The surface covered by this nanobody combines a helix, the exposed edge of a β-strand and a few neighboring loop residues. It belongs to the target, a DUF4258 domain-containing protein from Pseudomonadota. All structures and binding effects here come from computation, not from measurement.

Target sequence: MSERGVSFEDVVFALQSGGLLDDLVHPNKERYPNQRIFVVRIDDYAWLVPYVEDDKAFFLKTIIPSRKATKEYLRG

Starting nanobody: QVQLVESGGGSVQAGGSLRLSCAASGSISSNYVMAWFRQAPGKGREGVAVIGSMTMYADAVKGRFTISQDNAKNTLYLQMNSLKPEDTAMYYCAARSASARGPKKGGIEVYEYWGQGTQVTVSS

This is the structural model for those sequences.
């Protein structure tokens, strides 16, 4: 994580406190066929969090800021 | 009010296993979200695994670590398999209220209760 970036624990808290905006199939199925993406609100910004679900546990891959998702989900 | 005490740390060769325990005073079931964090020398404290309404893991430990809890024993566990030198860190058990609300960005800051930590050292 960058020194001012969003961390795993920030994402977890947001997911458990009403910050989940969407849960999408990964658009690049050729490169990432088994991944999904949480769209998560943190600090009035939308973050994309690719993840894999296995045995009802969630493995968060990375945390990506998204201007496009921010416009789509938070600013209309 | 919750007090947390970790145990089970130690030194192990790469590829080995350890099981960490976190004994809690008081009920840790539906009122609390429990987590394991770790802090390597010179690094910030980072989340490893969280158990609550959903169980979540950081990618770095996928397939190797398993978080679980036994509410009857008020104990949180972290089973750590296939250990790597980069897993070397002080491991902390932490708890927050299931209803906790904090700053917009501050997931670690909402954890109200922390153990003293248990050292895990993985040699190559």
């Amino acid at each position: 994580m960058s020194e001012r970036g969003v961390s795993f624990e920030d994402v977890v808290f947001a997911l458990q406190s009403g910050g989940l905006l969407d849960d999408l199939v990964h658009p690049n199925k050729e490169r990432y066929p088994n991944q999904r993406i949480f769209v998560v609100r943190i600090d009035d910004y939308a973050w994309l969090v690719p993840y894999v679900e296995d045995d009802k546990a969630f493995f968060l891959k990375t945390i990506i800021p998204s201007r496009k998702a921010t416009k789509e989900y938070l600013r209309g | 009010q919750v007090q947390l005490v970790e145990s089970g740390g130690g030194s192990v060769q790469a590829g080995g296993s350890l099981r960490l325990s976190c004994a809690a005073s008081g009920s840790i079931s539906s009122n609390y979200v429990m987590a394991w964090f770790r802090q390597a020398p010179g690094k910030g404290r980072e989340g490893v695994a969280v158990i609550g309404s959903m169980t979540m893991y950081a990618d770095a430990v996928k397939g190797r670590f398993t978080i679980s809890q036994d509410n009857a024993k008020n104990t949180l566990y972290l089973q750590m398999n296939s250990l790597k030198p980069e897993d070397t860190a002080m491991y902390y058990c932490a708890a927050r209220s299931a209803s906790a609300r904090g700053p917009k960005k501050g997931g670690i800051e909402v954890y109200e209760y922390w153990g003293q930590g248990t050292q895990v050292t993985v040699s190559s």

Numbering runs sequentially along each chain, not by an antibody scheme. The binder's CDR2 pairs backbone to backbone with target Phe58 and Leu60, and packs against Phe8, Val12 and Leu15 of the target helix. CDR3 reaches target Asp10, Phe13, Gln16 and the loop around Asp43, while the framework meets target Glu9. Each trial modifies the best design so far, called the parent.

Trial 1 makes G107I in CDR3, where the glycine backbone hydrogen-bonds to target Asp10. For binding, the substitution is predicted to be detrimental. No reliable pose emerges, so the new contacts are unknown. A bulky, β-branched side chain may be hard to fit where the loop runs so close to the helix.

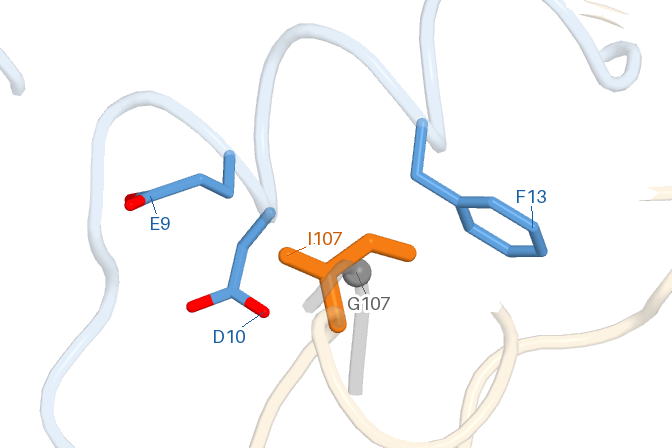
G107I near target Glu9, Asp10 and Phe13, with the old side chain gray, the new one orange and target residues blue. These views use one predicted model apiece and draw its polar contacts as dashes; some don't hold up in repeat predictions, and the text doesn't count them.

Trial 2 makes S53N at a CDR2 serine that only grazes target Gln16. Predicted affinity stays flat, and the parent is kept. Asparagine grazes the same residue, suggesting that this marginal position accepts either small polar side chain.

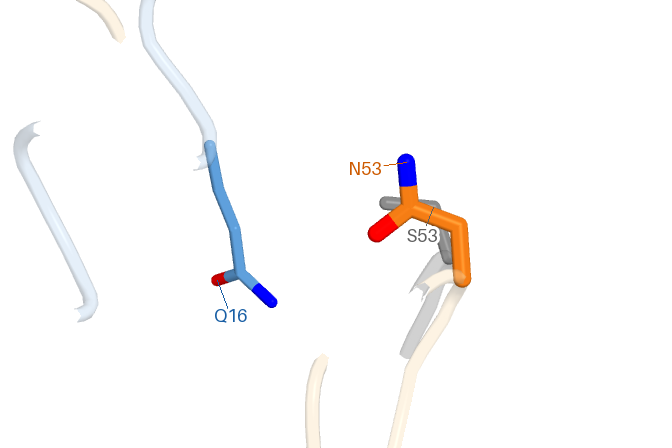
S53N beside target Gln16.

Trial 3 combines R101Q and K105L. Binder Arg101 brushes target Phe13, whereas Lys105 packs on target Val6, Asp10, Ile42 and Asp43 and hydrogen-bonds to Gly5 and Asp43. Modelled binding moves downward, and the complex cannot be placed with confidence. Losing a lysine between two aspartates is a plausible cause, but both substitutions remove positive charge and their effects cannot be separated.

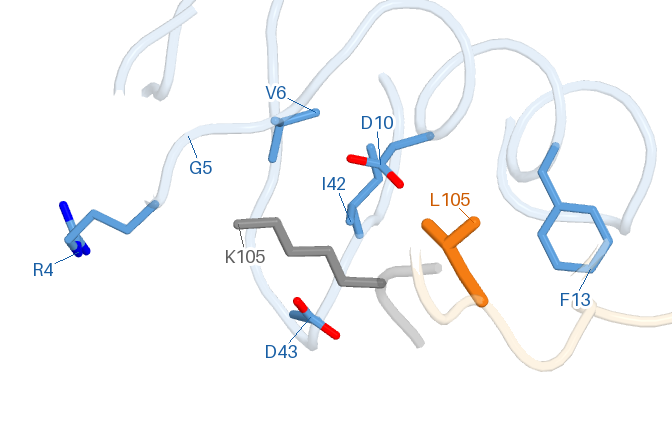
K105L laid onto the parent's pose, among target Gly5, Val6, Asp10, Ile42 and Asp43.

Trial 4 makes Y57F. The binder's tyrosine packs on target Ala57 and Phe59, and its backbone pairs with Phe58 and Leu60. The predicted hold remains about as it was, so tyrosine stays. Phenylalanine reproduces all these contacts, implying that the hydroxyl contributes little.

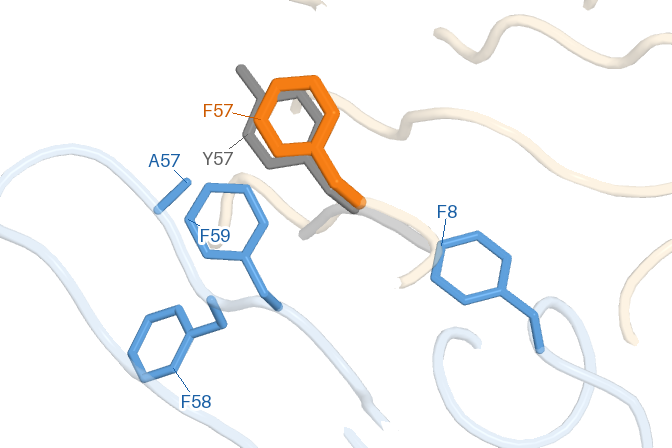
Y57F with target Phe8, Ala57, Phe58 and Phe59.

Trial 5 pairs D59Y with A100L. Binder Asp59 forms a salt bridge with target Lys61 and a backbone hydrogen bond with Leu60, while Ala100 hardly reaches target Phe13. The pair is predicted to be beneficial, and both substitutions enter the parent. Tyr59 gives up the salt bridge but keeps the backbone bond and packs on target Val52, Phe59 and Lys61. Leu100 packs on target Phe13, although binder Met56 loses contact with target Phe8. Added nonpolar packing probably explains the gain, which this trial cannot apportion between the two sites.

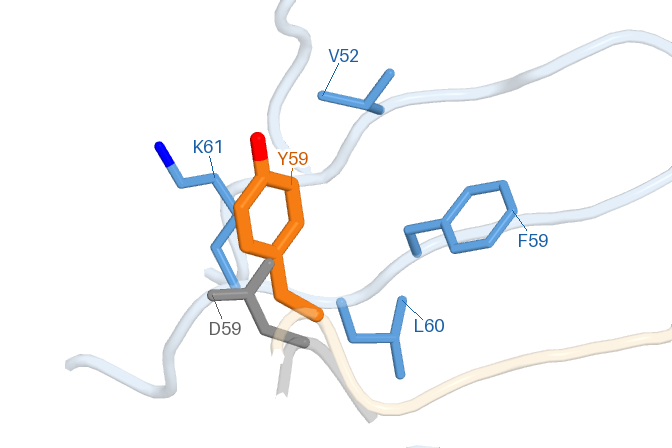
D59Y with target Val52, Phe59, Leu60 and Lys61.

Trial 6 makes G102N, replacing a CDR3 glycine that lightly touches target Phe13 and Ser17. Computed affinity is essentially level, and the parent stands. Asparagine only skims Phe13, and binder Lys105 loses its packing on target Asp43. Glycine appears not to be essential here.

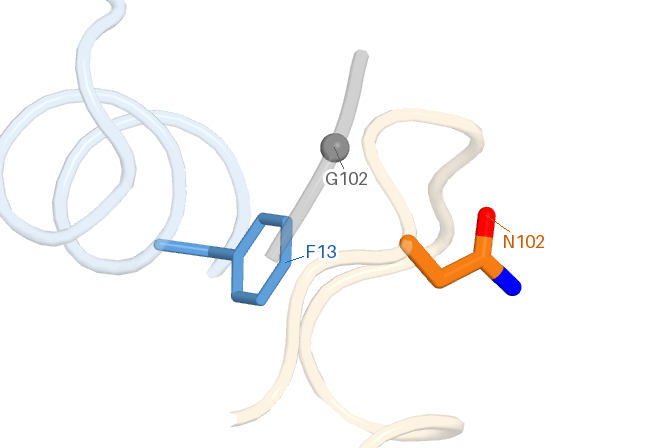
G102N beside target Phe13.

Trial 7 combines Y59L and G102L. Binder Tyr59 rests on target Val52, Phe59 and Lys61, and Gly102 lies at the fringe of target Phe13 and Ser17. Predicted binding falls steeply, with no dependable pose. Leucine may be a poor replacement for the broad ring, or it may disturb CDR3 at position 102; either could be responsible.

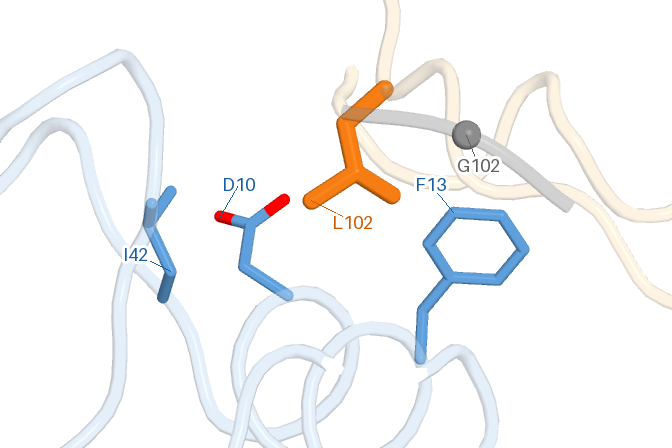
G102L laid onto the parent's pose, near target Asp10, Phe13 and Ile42.

Trial 8 makes Y59K alone, replacing the same ring over target Val52, Phe59 and Lys61. The expected hold is looser, and the pose is again uncertain. Lysine lacks a flat packing face and would bring positive charge close to target Lys61, both likely disadvantages.

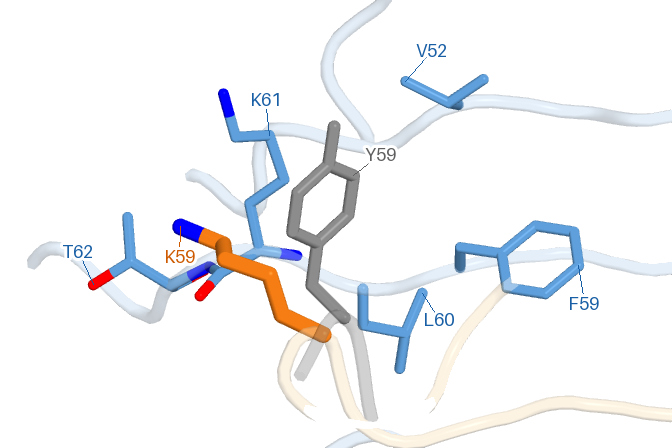
Y59K laid onto the parent's pose, with target Val52, Phe59, Leu60, Lys61 and Thr62.

Trial 9 makes K104R. In the current parent, this CDR3 lysine has only a glancing contact with target Phe13. The substitution is predicted to be neutral and is not kept. Arginine packs on Phe13, as its flat guanidinium group readily allows, and binder Met56 gains contact with target Gln16. Extra contacts evidently need not improve a design.

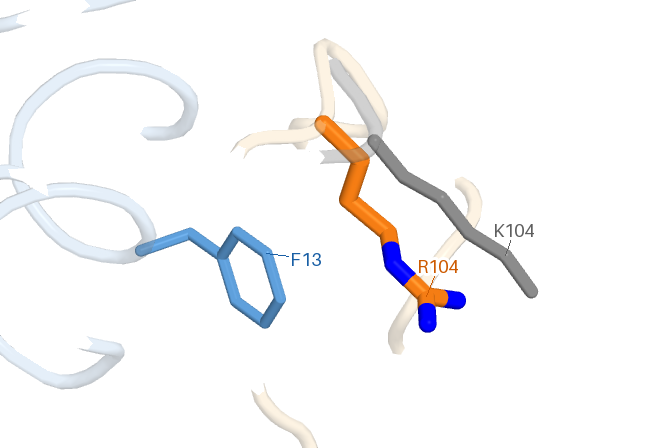
K104R beside target Phe13.

Trial 10 combines G107Y and I108V. The backbone of binder Gly107 bonds to target Asp10, and Ile108 now just brushes target Glu9. Predicted affinity drops, and no convincing pose is found. The result resembles G107I and fits a shortage of room at position 107, though the valine may contribute.

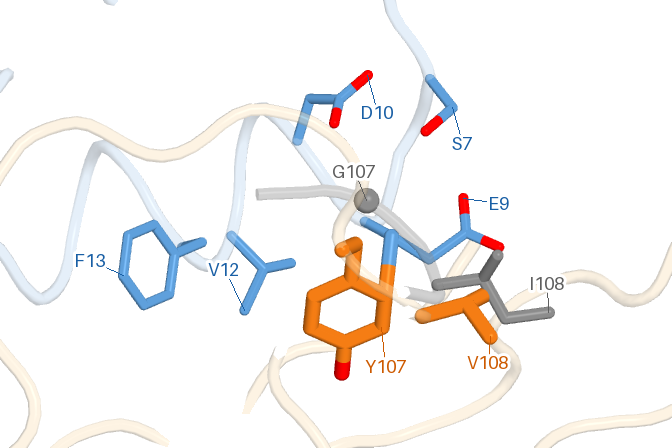
G107Y and I108V near target Ser7, Glu9, Asp10, Val12 and Phe13.

Trial 11 makes Y57M, at the binder tyrosine that lies against target Ala57 and Phe59 within the strand pairing. Modelled binding moves upward, and Met57 is carried forward. It keeps the same packing partners and both backbone bonds, while binder Ala58 loses packing on target Phe8, and Tyr59 on target Phe59. These contacts do not explain the gain. Perhaps a flexible side chain settles along the strand more easily than either aromatic ring.

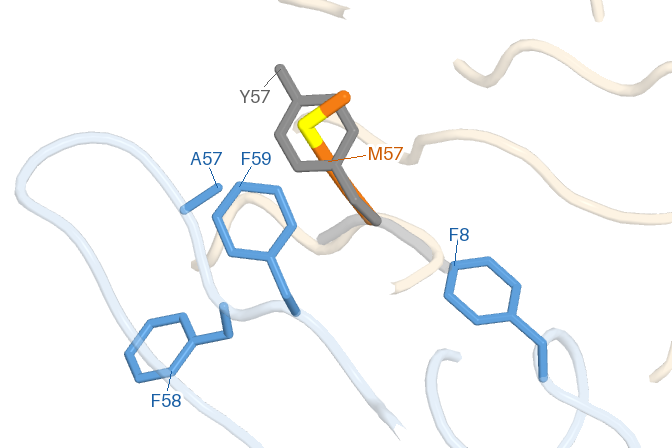
Y57M with target Phe8, Ala57, Phe58 and Phe59.

Trial 12 combines V33H in CDR1 with G102Y. Binder Val33 scarcely touches target Gln16, and Gly102 skims target Phe13 and Ser17. The modelled grip loosens. His33 packs on and hydrogen-bonds to Gln16, but Tyr102 makes only faint contacts. Meanwhile binder Arg101 loses its packing on target Ser17, and Lys105 loses its bond to target Gly5 and packing on Asp10. One new hydrogen bond apparently cannot offset a disturbed CDR3, whichever substitution disturbs it.

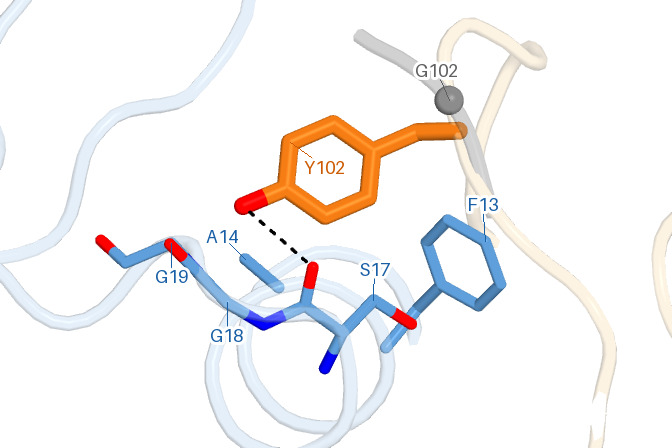
G102Y near target Phe13, Ala14, Ser17, Gly18 and Gly19.

Trial 13 makes Y59D, returning to aspartate where the binder's tyrosine packs on target Val52 and Lys61 and bonds to the Leu60 backbone. The predicted effect is strongly detrimental. The salt bridge with Lys61 returns, but the Val52 contact and the backbone bond disappear. This isolates position 59, where aromatic packing seems worth more than an ion pair that must compete with water.

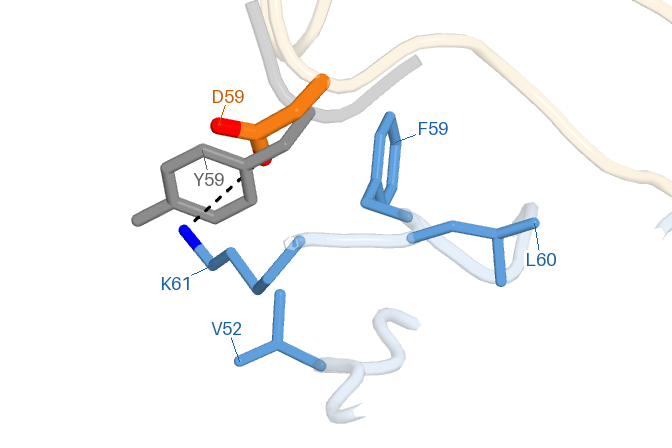
Y59D with target Val52, Phe59, Leu60 and Lys61.

Trial 14 makes L100F, replacing the binder leucine that packs on target Phe13. Computed affinity declines. Phenylalanine still packs there, but binder Arg101 loses contact with target Ser17, and Gly106 loses its backbone bond to target Asp10. The larger ring probably shifts the surrounding loop.

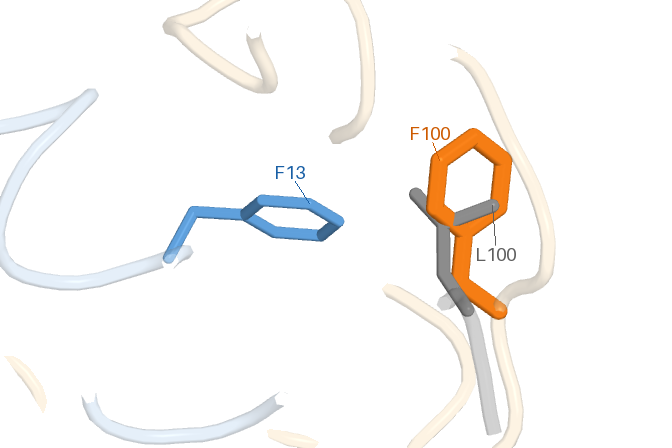
L100F against target Phe13.

Trial 15 combines M57Y and Y59D. Binder Met57 packs on target Ala57 and Phe59, and Tyr59 on target Val52 and Lys61. Predicted binding moves sharply downward, without a trustworthy pose. This variant is the starting sequence plus Leu100, so that leucine alone seems unable to secure the interface.

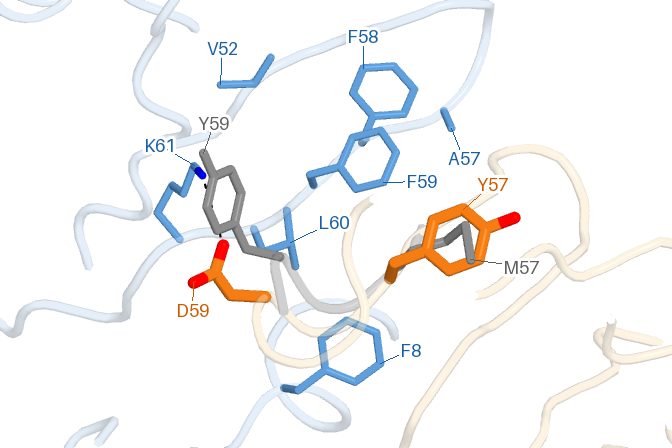
M57Y and Y59D near target Val52, Ala57, Phe58, Phe59, Leu60 and Lys61.

Trial 16 makes A58I. This CDR2 alanine makes only slight contact with target Phe8, Phe59 and Leu60. The predicted hold becomes much tighter, and Ile58 joins the parent. Isoleucine packs on target Phe8, and binder Met56 gains packing on target Phe8 and Phe58. It likely fills space that alanine leaves empty between helix and strand, and its β-branching suits an extended backbone.

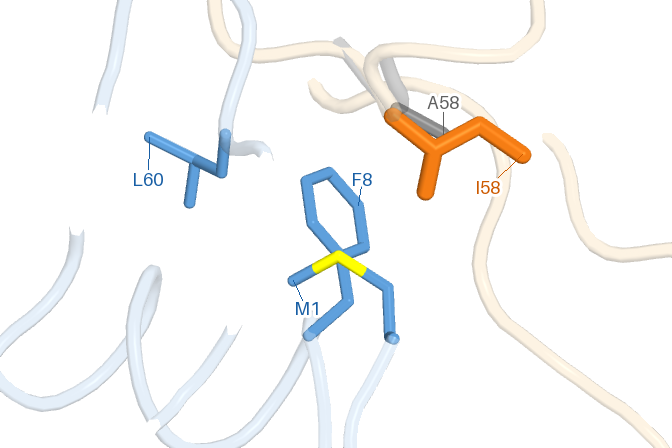
A58I with target Met1, Phe8 and Leu60.

Trial 17 applies M57Y and Y59D to the parent containing Ile58. Beforehand, binder Met57 lies on target Ala57 and Phe59, and Tyr59 on target Val52 and Lys61. The pair is predicted to be highly detrimental. This time a pose is resolved, with the backbone bonds at both positions intact and the Lys61 salt bridge restored, but no Val52 packing from position 59. Strand pairing thus appears insufficient to make up for less suitable side chains.

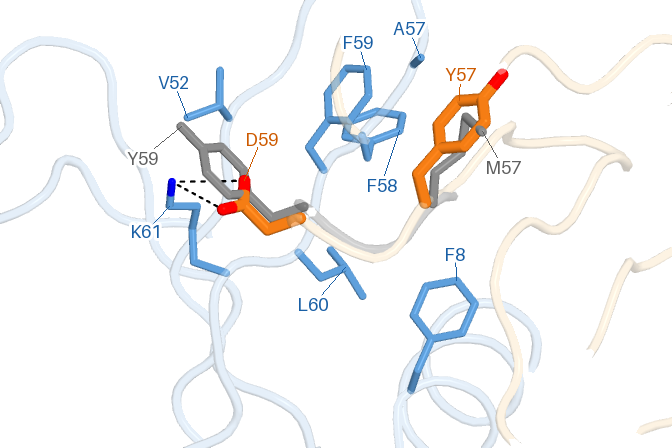
M57Y and Y59D in the Ile58 background, with target Phe8, Val52, Ala57, Phe59 and Lys61.

Trial 18 makes G107A at the binder glycine whose backbone bonds to target Asp10. Predicted affinity barely changes, so glycine is retained. Alanine preserves the bond and packs on target Asp10 and Phe13. Elsewhere contacts are traded: binder Met54 gains a backbone bond to target Gln16, while Lys105 loses its bond to target Gly5 and some packing. There seems to be room for a methyl group, though probably not for the larger side chains tried earlier.

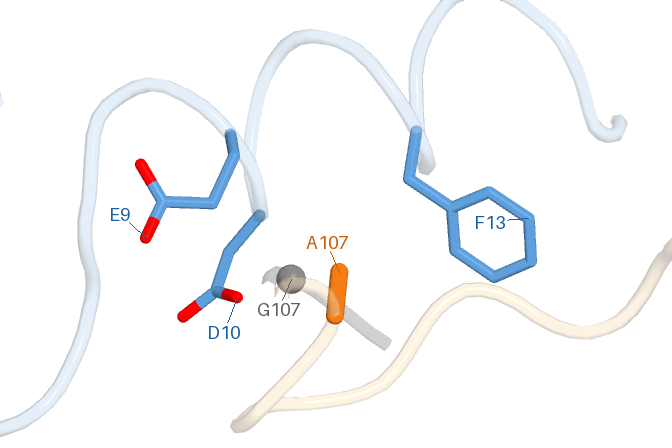
G107A with target Glu9, Asp10 and Phe13.

Trial 19 combines R96P and G106Y. Binder Arg96 packs on target Phe13 and hydrogen-bonds to Gln16, while the Gly106 backbone bonds to target Asp10. Modelled binding weakens. Pro96 makes no stable contact, and Tyr106 merely brushes target Asp10 and Asp43. Bonds from binder Gly47 to target Glu9 and from Lys105 to target Gly5 also vanish. Each substitution removes a hydrogen bond and could reshape CDR3, so neither can be blamed alone.

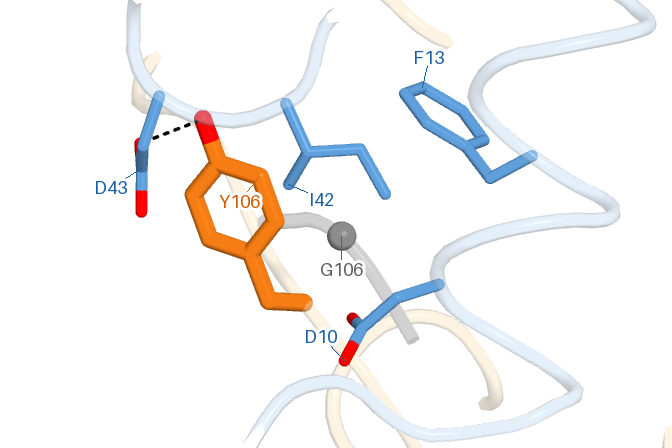
G106Y near target Asp10, Phe13, Ile42 and Asp43.

The best design overall comes from trial 16 and carries Y57M, A58I, D59Y and A100L. Its interface is modelled with confidence, and its predicted binding is far better than that of the starting nanobody.

Final nanobody: QVQLVESGGGSVQAGGSLRLSCAASGSISSNYVMAWFRQAPGKGREGVAVIGSMTMMIYAVKGRFTISQDNAKNTLYLQMNSLKPEDTAMYYCAARSASLRGPKKGGIEVYEYWGQGTQVTVSS

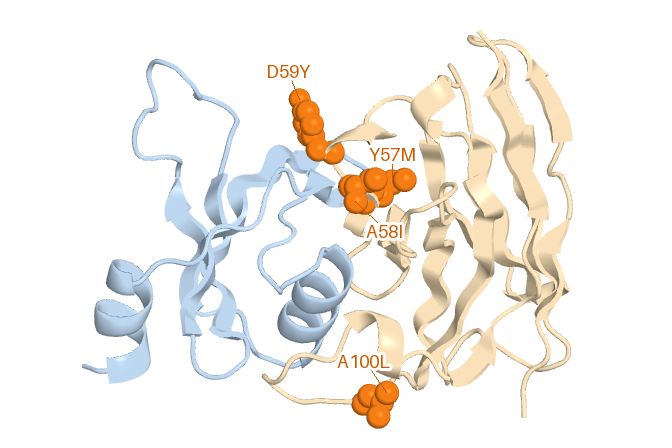
The final complex, with the target pale blue, the binder pale orange and side chains that differ from the start as orange spheres.

For this target, the predictions favor a CDR2 that pairs with the backbone of target Phe58 and Leu60 and carries well-fitted hydrophobic side chains. Binder Val50 and Met56 cover target Phe8 and Val12. Position 57 does best with flexible methionine, position 58 with isoleucine against target Phe8, and position 59 with tyrosine across target Val52 and Lys61. Either aspartate or lysine at 59 is disfavored, even though aspartate offers a salt bridge.

In CDR3, the predictions favor leucine over phenylalanine at 100 against target Phe13, and glycine or alanine at 107 beside target Asp10. Binder Arg96, Lys105 and Gly106 supply hydrogen bonds to target Gln16, Gly5, Asp43 and Asp10 and seem worth preserving, although each is tested only alongside another substitution. The changes to avoid are added bulk where this loop hugs the helix, and new peripheral contacts that come at the cost of its existing hydrogen bonds.